Substitutions in a nanobody against a Microgenomates histone deacetylase domain-containing protein

The target was a histone deacetylase domain-containing protein from the Microgenomates group, possibly a single domain of it: MERSSNKNIKVGYFYVGKDVQHECREFSHPESAKRLSLIEKQINNNEHLSDLVFIPQSEVIEGCVELAHDLKYIDKIKSVSKRIRNKNWYLDRGDTYIDKGTFEAAYLAASTACAAIQYVTENKLNHAFCAIRPPGHHASSKEFGGFCIFNNVAIASKFFLNLCPDKKVLIIDWDTHFGNGTFSIVKKLDSIYFFDISTMRLAFFEDQSGMLDRYEQRSR

The starting nanobody, numbered sequentially rather than by an antibody scheme, was: EVQLVESGGGLVQPGGSLRLSCAASGSIRRIVLMAWYRQAPGKGRELVAGIFGRRYIHYADSVKGRFTISRDNAKNTLYLQMNSLRPEDTAVYYCAFIAYLGGNDYPSYYWGQGTLVTVSS

In silico complex, binder last:
Amino acid sequence: MERSSNKNIKVGYFYVGKDVQHECREFSHPESAKRLSLIEKQINNNEHLSDLVFIPQSEVIEGCVELAHDLKYIDKIKSVSKRIRNKNWYLDRGDTYIDKGTFEAAYLAASTACAAIQYVTENKLNHAFCAIRPPGHHASSKEFGGFCIFNNVAIASKFFLNLCPDKKVLIIDWDTHFGNGTFSIVKKLDSIYFFDISTMRLAFFEDQSGMLDRYEQRSR
Amino acid sequence: EVQLVESGGGLVQPGGSLRLSCAASGSIRRIVLMAWYRQAPGKGRELVAGIFGRRYIHYADSVKGRFTISRDNAKNTLYLQMNSLRPEDTAVYYCAFIAYLGGNDYPSYYWGQGTLVTVSS
Repeated sequence: MERSSNKNIKVGYFYVGKDVQHECREFSHPESAKRLSLIEKQINNNEHLSDLVFIPQSEVIEGCVELAHDLKYIDKIKSVSKRIRNKNWYLDRGDTYIDKGTFEAAYLAASTACAAIQYVTENKLNHAFCAIRPPGHHASSKEFGGFCIFNNVAIASKFFLNLCPDKKVLIIDWDTHFGNGTFSIVKKLDSIYFFDISTMRLAFFEDQSGMLDRYEQRSR
Repeated sequence: EVQLVESGGGLVQPGGSLRLSCAASGSIRRIVLMAWYRQAPGKGRELVAGIFGRRYIHYADSVKGRFTISRDNAKNTLYLQMNSLRPEDTAVYYCAFIAYLGGNDYPSYYWGQGTLVTVSS
């Protein structure tokens, strides 16, 4: 019975198939390559996931980051990354590090999300999972933040809409932190709906200045 | 301002060929996407072929092997060579560019007016 219920469902596991250097080399940082290694280990140890199709992405999809980010911002990340030699630079008071491979890593992460979209739209897969870093949901069209360089989900959503212009996209963000970067990019787009599930308790503790702790979660 | 001017549409018999052209005028600093879309009667608009950045080419499965997209960067002109045409290729074909203009740091979308391709005996 379970065999027939799994018949014809193809799920892709997408990852960056090229070794690029994006690490915090000066201290232990929660956004690290170890996160992806742990995910891979759990998947390899789970016999229920043996039917996953593993798909590497080793080439950038040129133009994809431009769908969601300003040219000046893209060029800034590229320039800063090229200047890195022996120690990281930090783009926001120590939270978001940049390494000599960061531009390429961030571009490949976004490209991997777009490749997953392409496979699904071409009916080669029913579902896709992307194990990629750096993350994206705090990056706006003009600014980095919260470990994020390029907004992978916003880029992939706009890439999809270029393939399928009459379709709609729903983005569901259930990370503990509000996806402010994603919201800022997609909030005025009629074809992209953004729904963010974040903890009110964390936002309440941070709002001691009277600042709103609620983000617009019904933007359409 | 950018204007896109399409040409090359018309009536053709099944198995025939057409070549579409799309010339862009205006101050284009950088092109992100150059693409052909089509819309058949009663259907939504679909991507036929696109060039992302310099070299990343995508074809719709329905046209792969029959259509060839190409461009002339010096003239900011996009082409679509359509071979082995079928009745189901009948549609209005639109040229679209995503590009940065002059001093702008954000990209804009530009669409042509469309050119009709009719494939019938």

Every structure and binding outcome described here was predicted by computer, not measured.

1. The first variant carried S108H in CDR3 and came out level with the starting design in the prediction. Neither serine nor histidine held a lasting contact with the target, so the new ring apparently had nothing to act on. The starting design remained the running best.

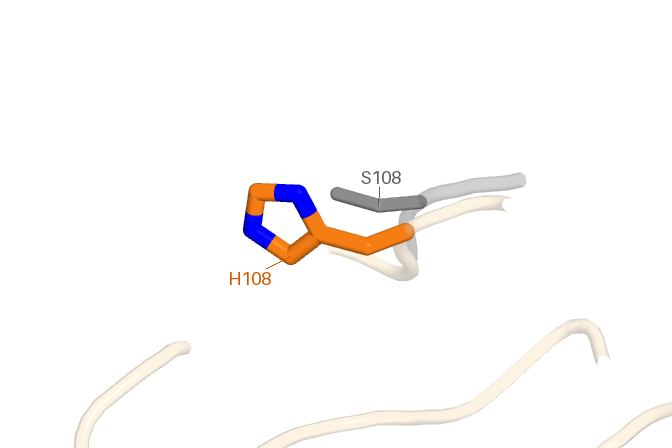
S108H, with no target residue near enough to draw; close-ups show the old side chain in gray, the new one in orange and target residues in blue. Throughout, dashed lines are the polar contacts of just the one model drawn; only those that persist from model to model count as bonds in the text.

2. P107M, also in CDR3, left predicted binding essentially unchanged. Proline had only grazed target E66, whereas the longer, flexible methionine lay against both E66 and L67. That added contact brought no evident benefit, perhaps because it was offset by losing proline's restraint on the loop. Proline was kept.

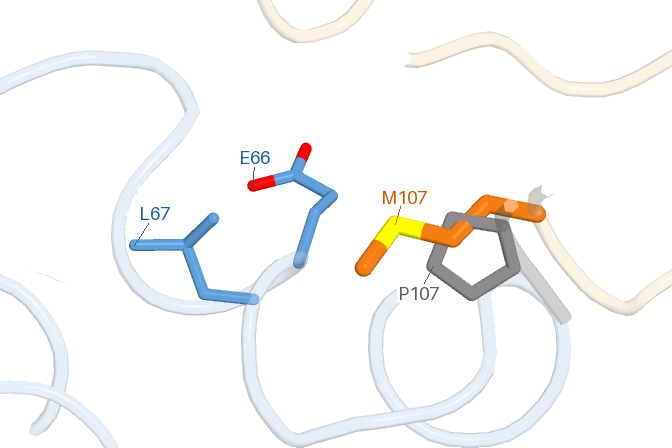
P107M beside target E66 and L67.

3. With Y56K in CDR2, the variant fell far behind in the prediction. Tyrosine had rested against target I61 and hydrogen-bonded to Q118, pairing a nonpolar ring with a polar tip. The lysine variant could not be placed reliably on the target, so its contacts were unknown. A flexible, charged chain was probably a poor replacement for the ring against I61, and tyrosine stayed.

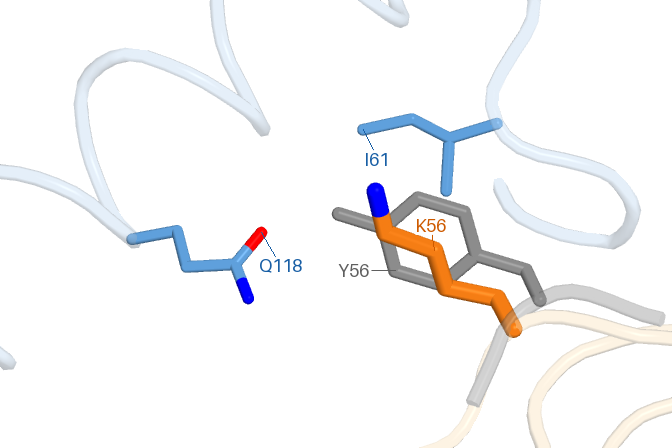
Y56K with target I61 and Q118.

4. Two CDR3 substitutions, Y100W and D105E, were together predicted to impair binding. Y100 had lain against target E66 and L71 and hydrogen-bonded to the H69 backbone. D105 had formed a salt bridge with target K72 and a backbone-to-backbone hydrogen bond with L71. No dependable docking emerged for the variant. Both replacements were larger and may have disturbed the loop's fit, but their effects could not be separated. Neither was carried forward.

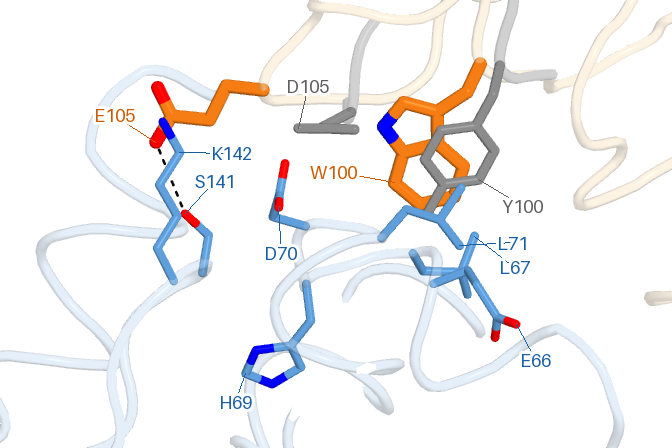
Y100W and D105E among target residues including E66, H69, D70 and L71.

5. I98R in CDR3 was predicted to impair binding severely. Isoleucine had made only slight contact with target L67 and N162, yet with arginine the modelled complex became uncertain. A long, charged side chain may have been hard to accommodate near the nonpolar L67, a reminder that a lightly contacting position need not be free to change. The substitution was dropped.

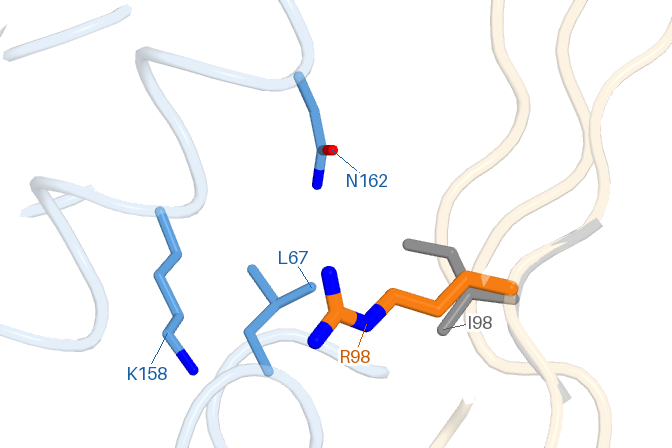
I98R near target L67, K158 and N162.

6. The variant with Y106Q in CDR3 came out ahead in the prediction. Tyrosine and glutamine each merely brushed target D70, so the contacts did not explain the gain. A flexible amide that can donate hydrogen bonds is at least a plausible neighbor for an aspartate. This variant became the running best.

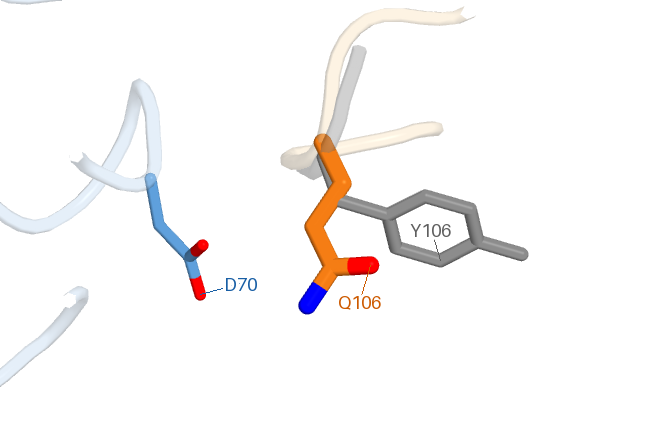
Y106Q next to target D70.

7. F52W in CDR2 made no appreciable difference to predicted binding. Phenylalanine had leaned on target F159, and the larger tryptophan also reached I61, L67 and N162. Elsewhere, binder Y100 lost its hydrogen bond to the target's H69 backbone. The site evidently had room for a bigger ring, but wider coverage did not by itself yield a better design. The running best kept F52.

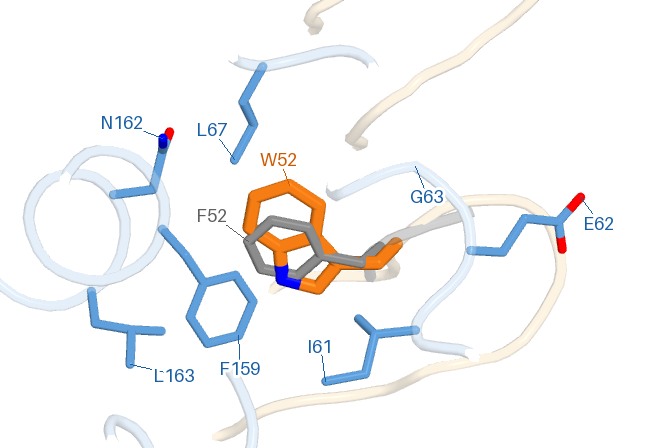
F52W with target residues including I61, L67, F159 and N162.

8. After D105Q in CDR3, the prediction was about even with the running best. Glutamine preserved the contacts with target D70 and K72 and the backbone hydrogen bond with L71, while a hydrogen bond to the K72 backbone replaced the salt bridge. Binder Q106 gained a hydrogen bond to D70, and binder Y100 lost its bond to H69. The negative charge therefore seemed dispensable when other polar contacts could compensate. D105 was retained.

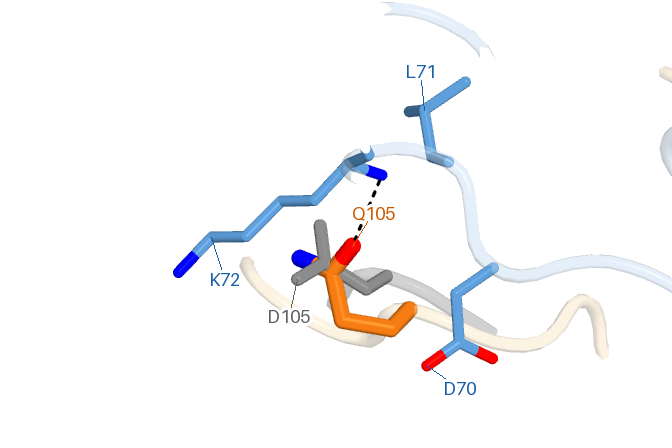
D105Q alongside target D70, L71 and K72.

9. V32L in CDR1 put the variant behind in the prediction. Valine had fitted against target G63 and E66, but leucine kept only E66. Binder R30 also lost contact with target L71, and the hydrogen bonds from binder G53 to the E62 backbone and from binder Y100 to the H69 backbone disappeared. Losses across all three CDRs suggested that the longer side chain had nudged the nanobody out of a close fit. Valine stayed.

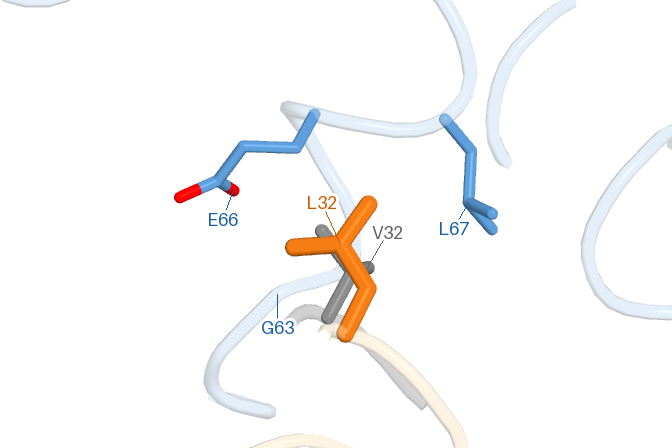
V32L against target G63, E66 and L67.

10. The CDR2 substitution G53F came out far behind in the prediction. Glycine had made a backbone-to-backbone hydrogen bond with target E62, and the phenylalanine variant had no trustworthy placement. Where two main chains approach this closely, a bulky ring may not fit, and the loop may also have needed glycine's unusual backbone freedom. The variant was set aside.

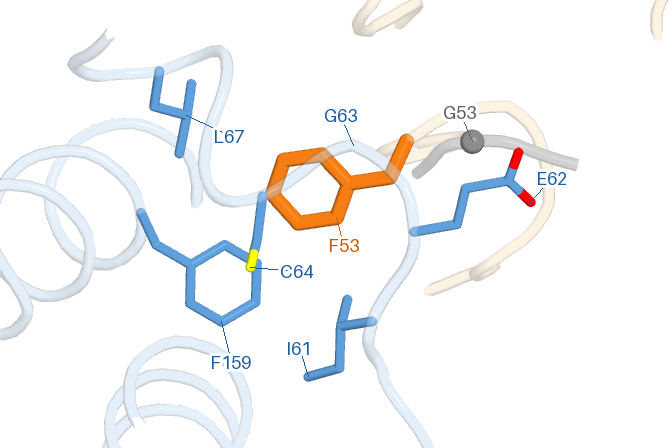
G53F amid target residues including I61, E62, G63 and F159.

11. F52Y in CDR2 was predicted to improve binding. Tyrosine preserved the contact with target F159, added one with L67 and hydrogen-bonded to N162. Tryptophan had also reached these residues, without that hydrogen bond and without a gain, so the hydroxyl was the likely advantage. It offered a polar partner to an asparagine bordering a nonpolar patch. The new running best carried Y106Q and F52Y.

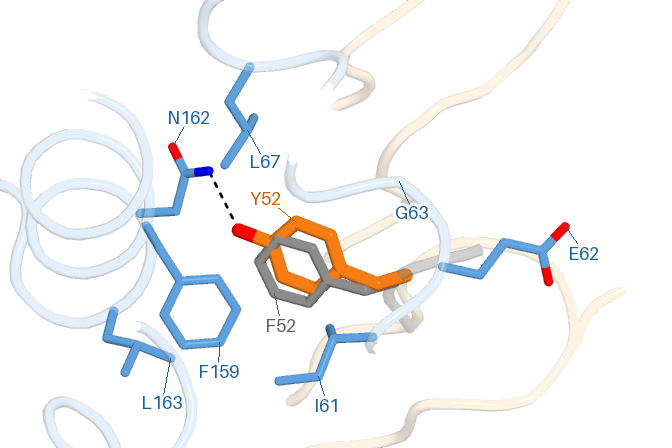
F52Y with target residues including L67, F159 and N162.

12. Combining R30N in CDR1 with Y52R in CDR2 was predicted to impair binding greatly. R30 had formed a salt bridge with target E66 and touched L71, while Y52 had engaged L67, F159 and N162. The variant's position on the target was too uncertain to show new contacts. Removing a charge pair and putting a charge into a nonpolar patch could each have hurt, and neither substitution was tested alone. Both were discarded.

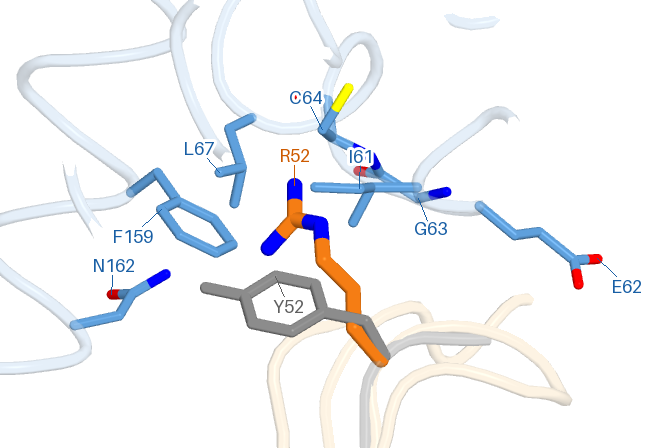
Y52R, with the variant laid onto the earlier design's pose, near target residues including L67, F159 and N162.

13. Y52F and R54S, both in CDR2, together came out behind in the prediction. Phenylalanine kept target F159 but gave up L67 and the hydrogen bond to N162. Serine preserved the backbone hydrogen bond to target E62 and traded arginine's salt bridge for another hydrogen bond. Because Y52F undid an earlier gain, the decline could not be pinned on R54S. The running best was unchanged.

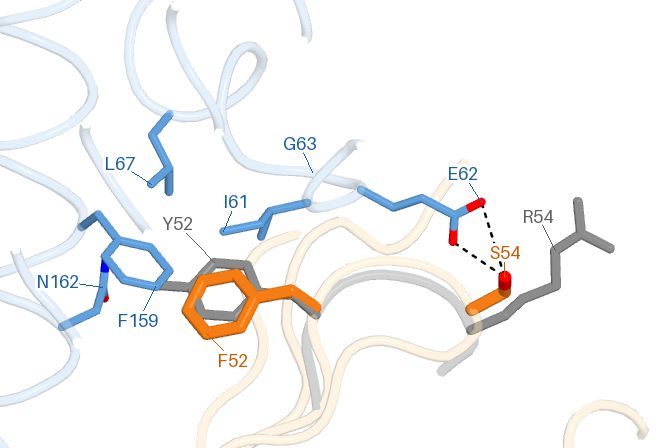
Y52F and R54S with target residues including E62, L67, F159 and N162.

14. For G53R in CDR2, the prediction was impaired binding. Glycine had only lightly touched target E62 in the running best, whereas arginine lay against E62 and G63 and formed a salt bridge with E66. Binder R55 gained a salt bridge with E62 and binder Y56 reached target F159, but binder R54 lost its backbone hydrogen bond to E62. As with phenylalanine, a large side chain here may have distorted the loop, at a cost the new charge pairs did not repay. Glycine was kept.

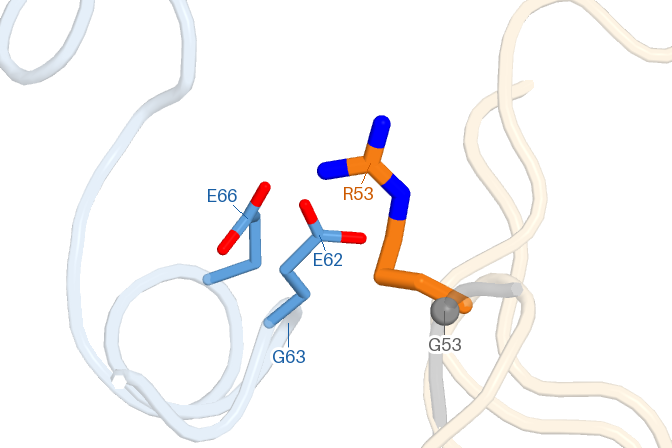
G53R beside target E62, G63 and E66.

15. L33Y in CDR1 and Y100F in CDR3 were jointly predicted to improve binding. Y33 lay against target N162 as leucine had, and F100 kept the contacts with E66 and L71. Y100's hydrogen bond to the target's H69 backbone was already absent from the running best, so its hydroxyl may have been expendable. Meanwhile, binder H58 lost its contact with target Q118 and its hydrogen bonds to Q118 and E122. The contacts did not account for the gain, and neither substitution could be credited alone. Both were carried forward.

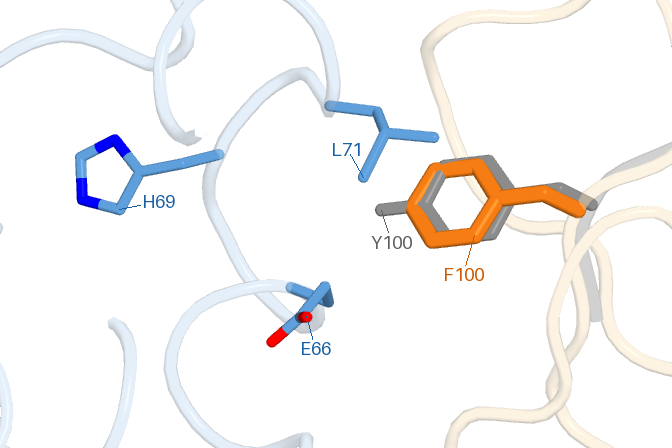
Y100F with target E66, H69 and L71.

The overall best design combined L33Y, F52Y, Y100F and Y106Q. It came out far ahead of the start in the prediction, with a confidently modelled interface: EVQLVESGGGLVQPGGSLRLSCAASGSIRRIVYMAWYRQAPGKGRELVAGIYGRRYIHYADSVKGRFTISRDNAKNTLYLQMNSLRPEDTAVYYCAFIAFLGGNDQPSYYWGQGTLVTVSS

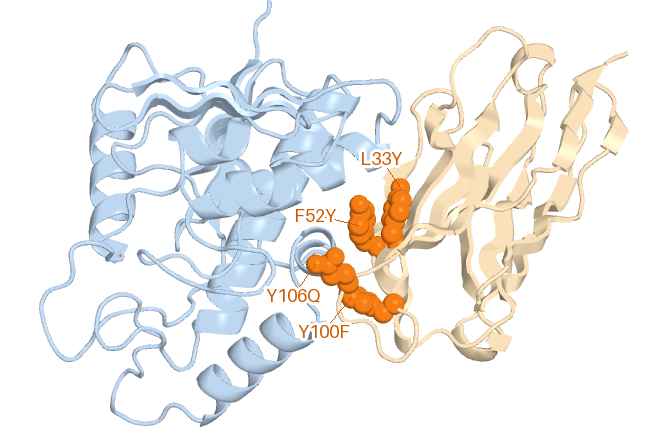
The final complex, with the target in pale blue, the binder in pale orange and side chains that differ from the start as orange spheres.

For this target, the predictions favored aromatic rings on nonpolar surfaces, with hydroxyls where a partner lay within reach. Binder Y52 covered target I61, L67 and F159 while hydrogen-bonding to N162, and binder Y56 paired contact with I61 with a hydrogen bond to Q118. Binder F100 against target E66 and L71, and Y33 against N162, were favored as a pair. Framework residues Y37 and L47, never varied, met the target's N162, L163 and P165.

Polar and charged side chains completed the modelled interface. Binder R30 and R55 formed salt bridges with target E66 and E59, and binder Q106 hydrogen-bonded to target D70. Position 105 bonded to the target's L71 backbone and did about equally well with aspartate or glutamine beside K72.

The predictions also favored staying small near target E62 and G63, with valine at binder position 32 and glycine at 53. They argued against bulk at those positions, lysine at 56 and arginine at 98, and they did not reliably reward additional contacts alone.